# Nanobody variants against a UBP-type domain protein

The surface this nanobody covers combines aromatic side chains on the target's strands with loops rich in charged and polar residues. The target is a UBP-type domain-containing protein from the Terrabacteria group, and the sequence shown may be just one domain of it.

Target sequence: MTVRTDPHLALVRPVTPRAPGCEECLATRSPWVHLRLCLTCGHVGCCDSSPNRHARRHAAADGHPIVASLEPGEDWRWCFVHEAFV

Starting nanobody (VHH): DVQLVESGGGLVQPGGSLRLSCAASGFTFSSYNMGWFRQAPGKEREFIGAIFSRRGSTYYAVSEKGRFTISRDNSKNTLYLQMNSLRPEDTAVYYCAADKDDDPRTKAEDYDYWGQGTLVTVSS

Predicted starting complex, target first:
């Protein structure tokens, strides 16, 4: 297993998803492919395969680099800064 | 025509090592993220790990115990899986897969292209 100890894990909080889909995409009726949950604040954003990549944008803008996948069957956490599972 | 062809499978004793290869053709290999999956009899296809095209970094399933290493050689259009300390539980058909996106991909349905698989049997 290559799961790394990542100092950004200190930013993880107990969160619940703030929206039933990508927050920004819902507001503009834009499409997404997959959803990511910000583990610092509960923001729900669209993945990097999506046209708008809102999860990555939120991570950079708010300094919240750790996300979980919201897709069925995926139980991983990802750090956008280190580009690795954590 | 896109083709991914796995090779290097076979019978190996527990504790042994095996290196699988995946030869790619019909697409720009260096532009694709490449992944390895396996499927044991009666089970769902399981993600092992992948390697990004752009940065060459690797990532592995959380359940992976550090016994497997993924690498690629873009000059030979070939993906590799080095498997060490093999156990009977590693017995499965091993598949390589290709995906163009920059996102982490652990689900089989998200990969664009697939090989036919190579059988690895670990028997004691």
């Amino acid at each position: 297993m290559t799961v790394r100890t990542d100092p950004h894990l200190a930013l993880v909080r107990p969160v619940t998803p703030r929206a039933p889909g990508c927050e920004e995409c819902l507001a503009t009726r834009s499409p997404w492919v997959h959803l990511r949950l910000c583990l610092t604040c509960g923001h729900v954003g669209c993945c990097d395969s999506s046209p708008n990549r809102h999860a990555r944008r939120h991570a950079a803008a708010d300094g919240h680099p750790i996300v979980a996948s919201l897709e069925p069957g995926e139980d991983w956490r990802w750090c956008f800064v280190h580009e690795a599972f954590v | 025509d896109v083709q991914l062809v796995e090779s290097g499978g076979g019978l190996v004793q527990p504790g042994g090592s095996l290196r699988l290869s995946c030869a790619a053709s019909g697409f720009t290999f260096s532009s694709y993220n490449m992944g390895w999956f396996r499927q044991a009899p009666g089970k769902e296809r399981e993600f092992i790990g992948a390697i990004f095209s752009r940065r060459g970094s690797t990532y592995y399933a959380v359940s992976e115990k550090g016994r497997f290493t993924i690498s690629r050689d873009n000059s030979k259009n070939t993906l590799y899986l080095q498997m060490n300390s093999l156990r009977p539980e590693d017995t499965a058909v091993y598949y390589c897969a290709a995906d163009k996106d920059d996102d982490p991909r652990t689900k089989a349905e998200d990969y664009d292209y697939w090989g036919q698989g190579t059988l690895v049997t670990v028997s004691s």

Structures and outcomes are computed, not measured, with each outcome reflecting how a structure prediction model rates the variant's interface. Residues are numbered sequentially along each chain, without an antibody numbering scheme. Each trial makes a change to the baseline, the best binder so far. The first baseline is the starting design, which the model cannot place reliably on the target.

## Trial 1: D103N

D103N, in CDR3, scores below the starting design. Asparagine keeps roughly the shape of aspartate but drops its negative charge. Neither version has a dependable position on the target, so contacts cannot explain the difference.

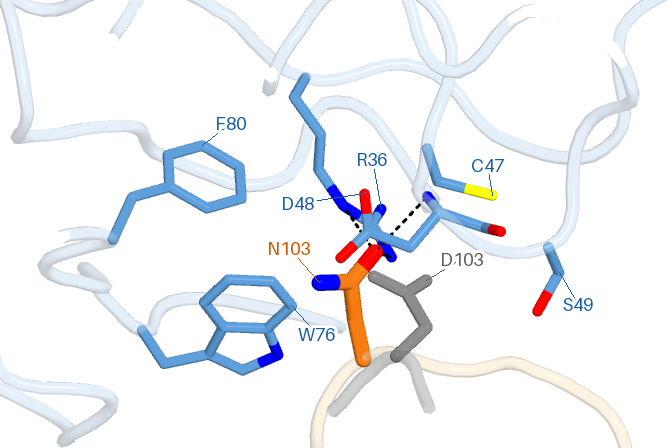
Close-up of D103N, with the old side chain in gray, the new one in orange and target residues, including R36, D48 and S49, in blue. Dashes in these pictures mark polar contacts in a single prediction; only those that persist from model to model count as bonds in the text.

## Trial 2: D110P

The predicted effect of D110P, late in CDR3, is negative. Proline removes a charge and restricts the backbone, and either could matter, but the binding geometry is uncertain both before and after. The starting design remains the baseline.

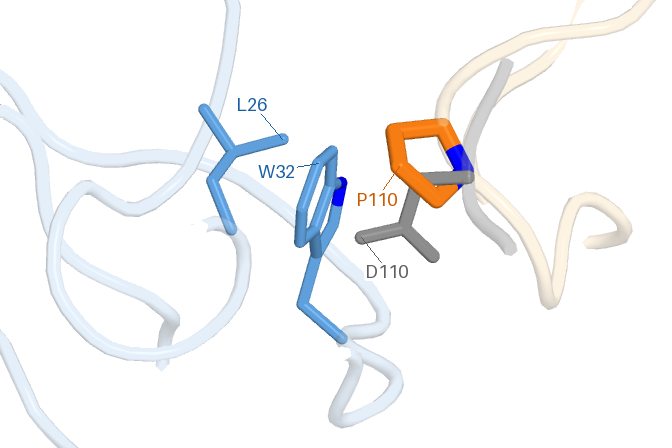
D110P with target L26 and W32, the old binder laid onto the new pose.

## Trial 3: R105E

R105E reverses a charge in CDR3 and scores about level with the baseline, so it is not kept. With neither design placed reliably, the tie says little about what this position needs in a well-formed interface.

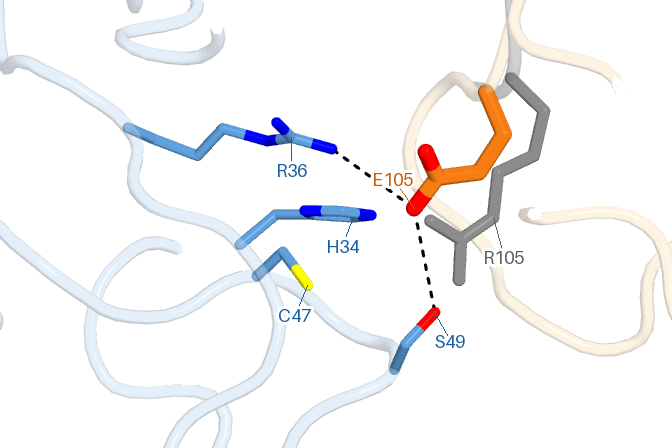
R105E with target H34, R36, C47 and S49.

## Trial 4: F52T

F52T, in CDR2, makes a better predicted binder. The model now settles on a binding arrangement, in which the threonine rests against target W78 and F85. A plausible reading is that a small side chain fits beside these large rings, whereas phenylalanine crowds them and keeps the surrounding loops from seating. F52T is carried forward.

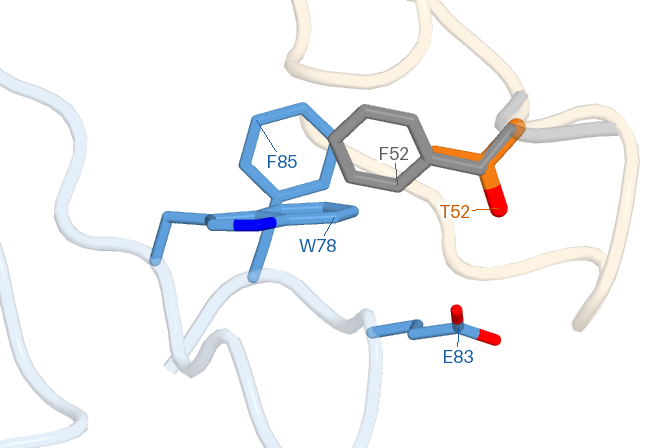
F52T with target W78, E83 and F85, the old binder overlaid on the new pose.

## Trial 5: S57L

With S57L in CDR2, the design scores far below the baseline. The serine lies against target A84 and hydrogen-bonds to the backbone of target F85. With leucine, the binder's placement becomes uncertain again. Leucine has no hydroxyl to make that bond and is probably too bulky for so close an approach to the strand.

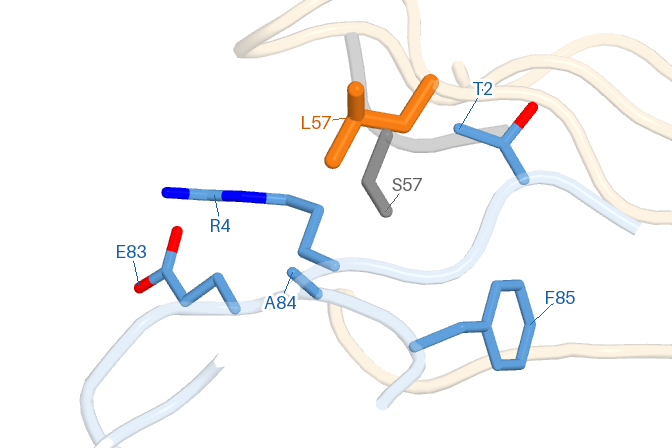
S57L with target residues including E83, A84 and F85.

## Trial 6: P104F

P104F, in CDR3, has a strongly negative predicted effect. The proline nestles among target W76, W78 and F85, while the phenylalanine variant has no trustworthy arrangement. Proline offers a compact ring that suits aromatic faces and also fixes the turn of a loop. Phenylalanine likely spoils the fit, the loop shape or both.

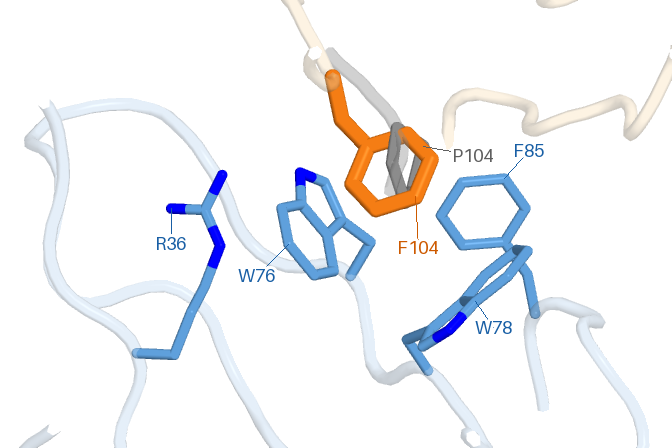
P104F with target R36, W76, W78 and F85.

## Trial 7: D103F

The CDR3 variant D103F is a poorer predicted binder than the baseline. The aspartate forms a salt bridge with target R36 and a hydrogen bond to the backbone of target D48, despite lying near that residue's negative charge. Phenylalanine instead leans on target W76, W78 and F85, and the binder shifts.

Binder T52 leaves target W78 and F85 for E83, while binder R54 loses its salt bridge to E83 and touches target R56. The new aromatic contact apparently does not repay what it displaces.

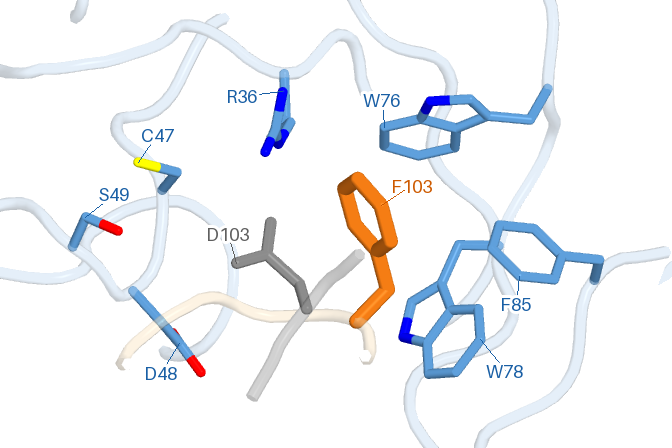
D103F with target residues including R36, D48, W76, W78 and F85.

## Trial 8: D110Q

D110Q, in CDR3, scores below the baseline. The aspartate touches target H34 and sits near the like charge of target E74. Glutamine removes that pairing, keeps the H34 contact and adds a hydrogen bond to it, and binder R55 and D102 also gain polar contacts.

However, binder T106 loses its backbone hydrogen bond to target E74 and rests against it instead. That loss may matter, but the mostly favorable-looking contacts do not clearly explain the result.

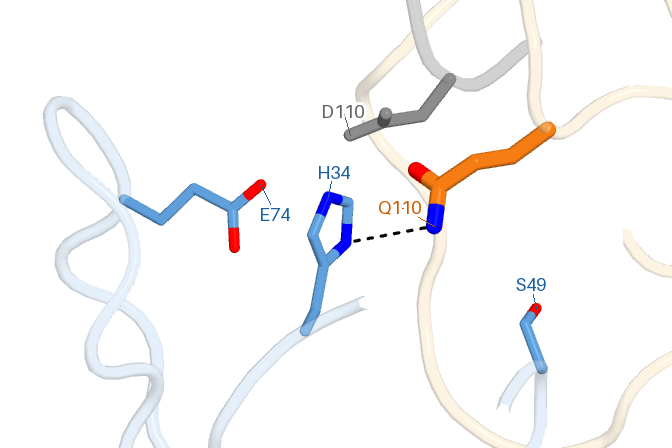
D110Q with target H34, S49 and E74.

## Trial 9: Y59H

Y59H, in CDR2, scores far above the baseline. Histidine does what tyrosine does here, hydrogen-bonding to target D75 and lying against target W76 and F85. The differences appear in CDR3: binder D103 now touches target C47, binder R105 touches target H34, and binder D102 is no longer close to the negative charge of target D48.

The smaller ring may let the whole binder seat better, though the local contacts alone do not account for so large a gain. The baseline becomes F52T + Y59H.

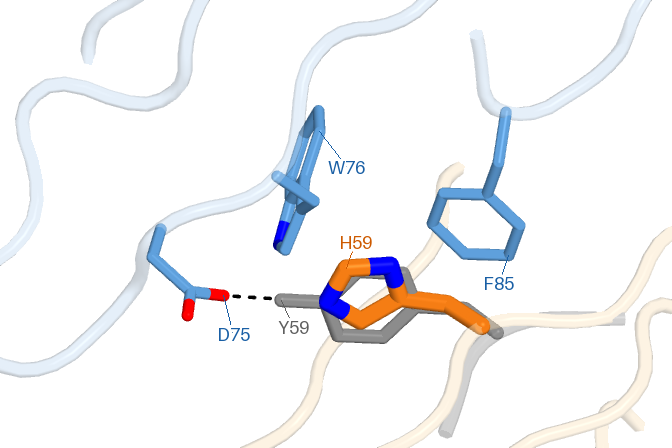
Y59H with target D75, W76 and F85.

## Trial 10: K107Y

K107Y, in CDR3, yields a much poorer predicted binder. Lysine hydrogen-bonds to the backbone of target P72 and lies along target E74. Tyrosine keeps both contacts and also reaches target H34 and E71, but it brings no positive charge to this acidic loop.

Despite some gains elsewhere, binder R55 loses its salt bridge to target E83, and the contacts with target C47 and H34 that come with Y59H disappear. Lost charge and added bulk may both contribute.

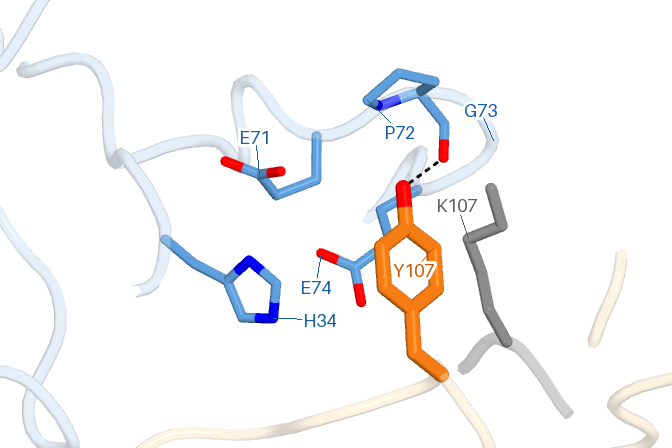
K107Y with target residues including H34, E71, P72 and E74.

## Trial 11: K107R

At the same position, the predicted effect of K107R is about neutral. Arginine stays against target E74 and trades the bond to the P72 backbone for a hydrogen bond to target H34 and a salt bridge with target E71. Taken with the tyrosine result, this suggests that a flexible, positive side chain matters more than its exact partners. The baseline keeps lysine.

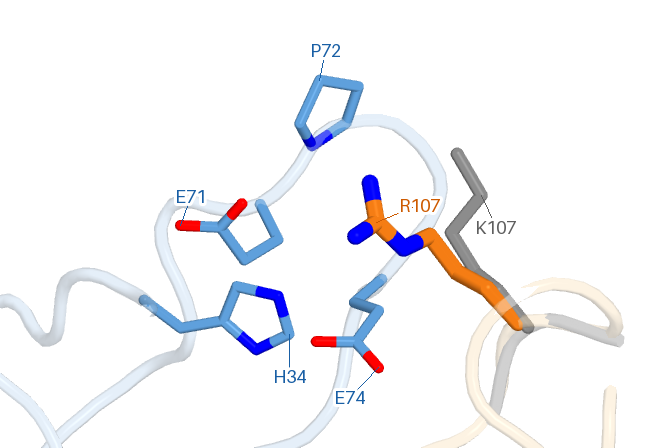
K107R with target H34, E71, P72 and E74.

## Trial 12: R54Q

The CDR2 change R54Q scores below the baseline. Arginine forms a salt bridge with target E83, which glutamine only grazes. Binder R55 gains a hydrogen bond to the backbone of target H82, while binder D103 loses contact with target C47. The missing charge pair is the simplest explanation for the decline.

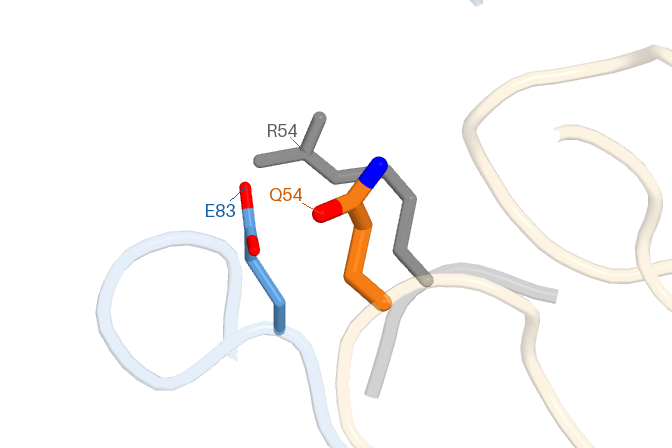
R54Q with target E83.

## Trial 13: D101S

For D101S, in CDR3, the predicted effect is positive. Aspartate hydrogen-bonds to target S49, whereas serine hardly reaches it, and the backbone of neighboring binder D102 now bonds to S49. A smaller, neutral residue may let the loop settle while reducing negative charge in the region of target D48. The baseline becomes F52T + Y59H + D101S.

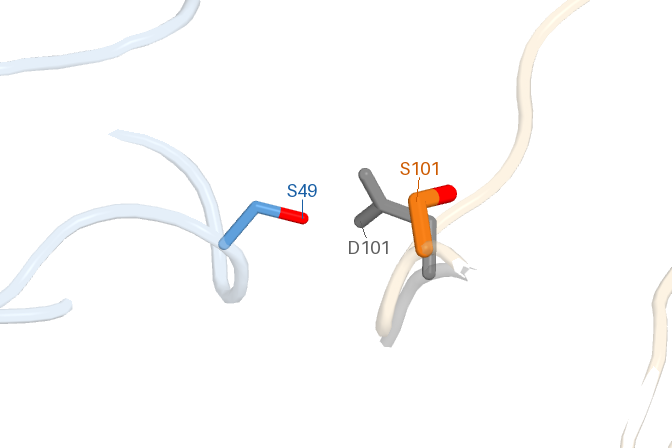
D101S with target S49.

## Trial 14: D103N

Made on the current baseline, D103N gives a far poorer predicted binder. This CDR3 aspartate forms a salt bridge with target R36, hydrogen-bonds to target S49 and touches target C47 and D48. Asparagine exchanges all of that for contact with target W78.

Its neighbors suffer too: binder D102 loses its backbone bond to S49 and approaches the like charge of D48, and binder P104 leaves target W76. Since the two side chains are nearly the same size, the charge is probably what anchors this stretch.

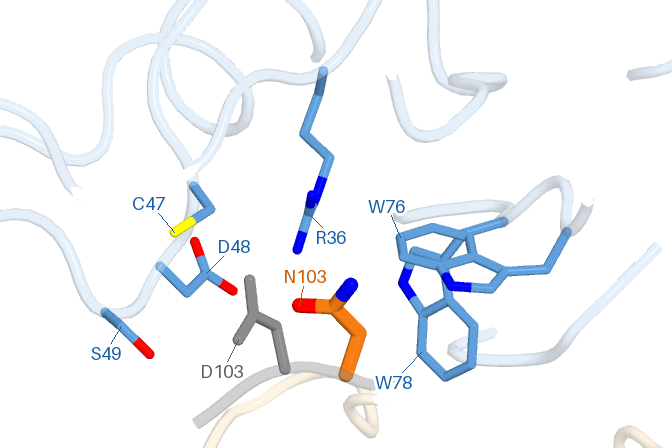
D103N with target R36, C47, D48, S49, W76 and W78.

## Trial 15: R55T

R55T, in CDR2, leaves predicted binding essentially unchanged and is not carried forward. Both side chains lie against target E83, with arginine forming a salt bridge and threonine a hydrogen bond to its backbone. One polar contact seems able to stand in for the other, perhaps because binder R54 still pairs with the charge.

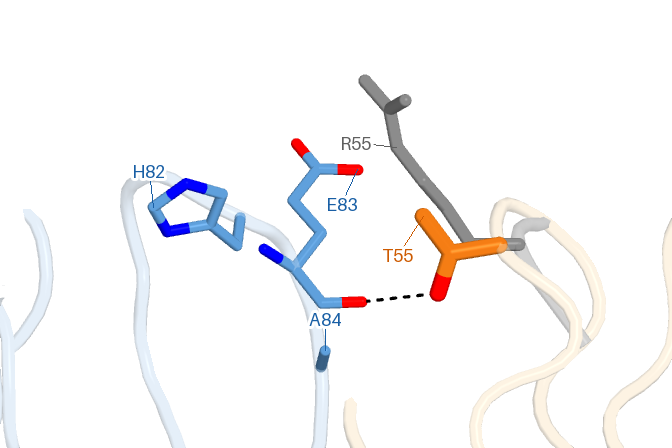
R55T with target H82, E83 and A84.

## Trial 16: D102H

D102H, in CDR3, scores on a par with the baseline, which keeps aspartate. Histidine retains contact with target D48 but lacks the salt bridge to target R53 and the backbone hydrogen bond to target S49. Removing a negative charge beside D48 may offset those losses.

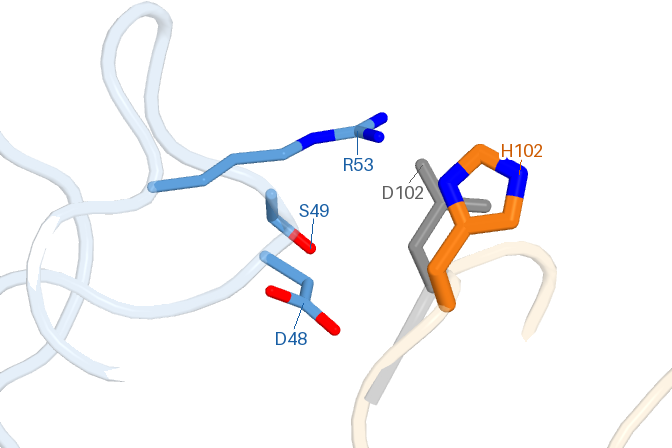
D102H with target D48, S49 and R53.

## Trial 17: T106P

The predicted effect of T106P, in CDR3, is strongly negative. Threonine hydrogen-bonds to target E74 through both its backbone and its side chain, and it touches target W76. With proline, the model can no longer place the binder with confidence. Proline has neither a backbone NH nor a hydroxyl, so it probably forfeits both bonds and may also distort the loop.

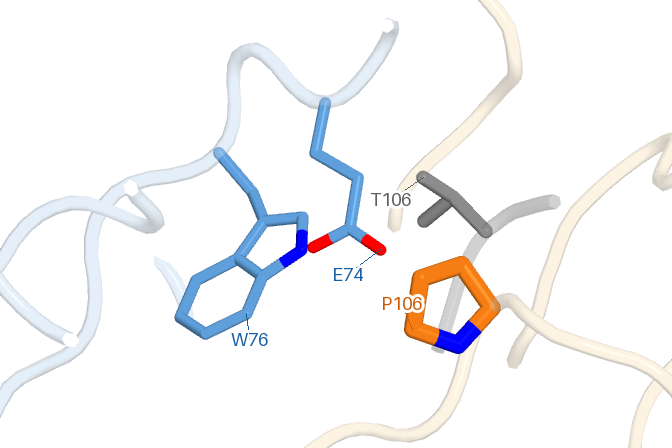
T106P with target E74 and W76.

## Trial 18: S101T

S101T adds a methyl group in CDR3 and scores below the baseline. Either residue only brushes target S49, but the neighbors respond. Binder D102 and D103 lose their hydrogen bonds to S49 and come near the negative charge of target D48, and D103 also parts from target C47. Threonine's branching likely nudges the loop out of its preferred shape.

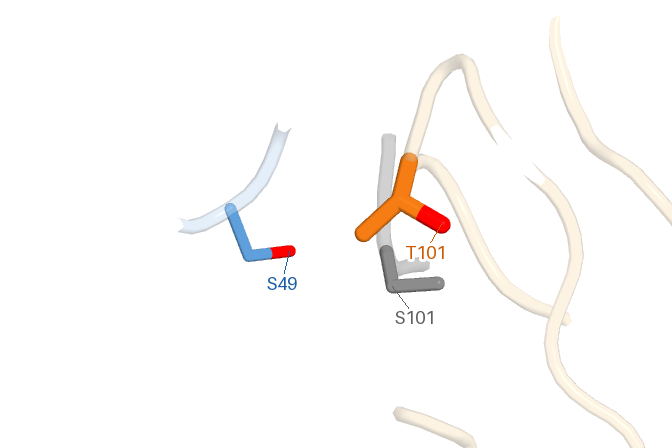
S101T with target S49.

## The final design

The best design overall is F52T + Y59H + D101S. It is a far better predicted binder than the start, and its interface is modelled with confidence.

Final sequence: DVQLVESGGGLVQPGGSLRLSCAASGFTFSSYNMGWFRQAPGKEREFIGAITSRRGSTHYAVSEKGRFTISRDNSKNTLYLQMNSLRPEDTAVYYCAADKSDDPRTKAEDYDYWGQGTLVTVSS

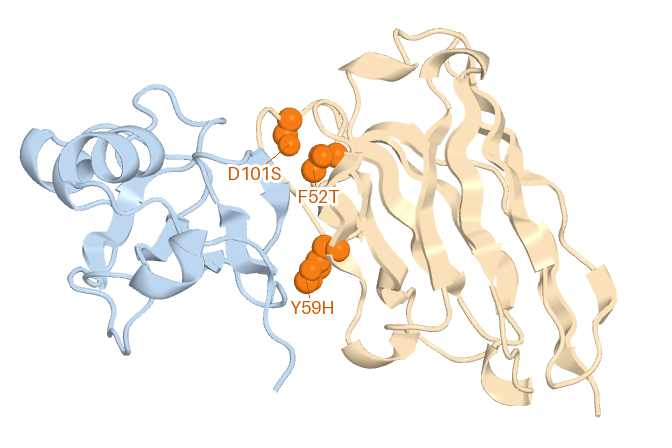
The whole final complex, with the target in pale blue, the binder in pale orange and the side chains changed by F52T + Y59H + D101S as orange spheres.

## What this target wants from a binder

The predictions favor compact side chains against the aromatic patch of target W76, W78 and F85: threonine at binder position 52, histidine at 59 and proline at 104. A larger aromatic residue does worse at each. Serine is also preferred at 57, where it bonds to the target backbone, and at 101, where it appears to help its neighbors reach target S49.

Around that patch, the predictions favor matched charges and hydrogen bonds: binder D103 against target R36, binder R54 against target E83, binder T106 bonded to target E74, and lysine or arginine at 107 beside the same acidic loop. Binder positions 55 and 102 tolerate the polar replacements tried, while aspartate at 110 outperforms both alternatives for reasons that remain unclear.

The changes to avoid, on these predictions, are those that add bulk at 52, 57, 59, 101 or 104, remove the charge at 54, 103 or 107, or put proline at 106. Extra contacts at a changed residue do not ensure better predicted binding, so each change is best judged together with its effect on the rest of CDR2 and CDR3.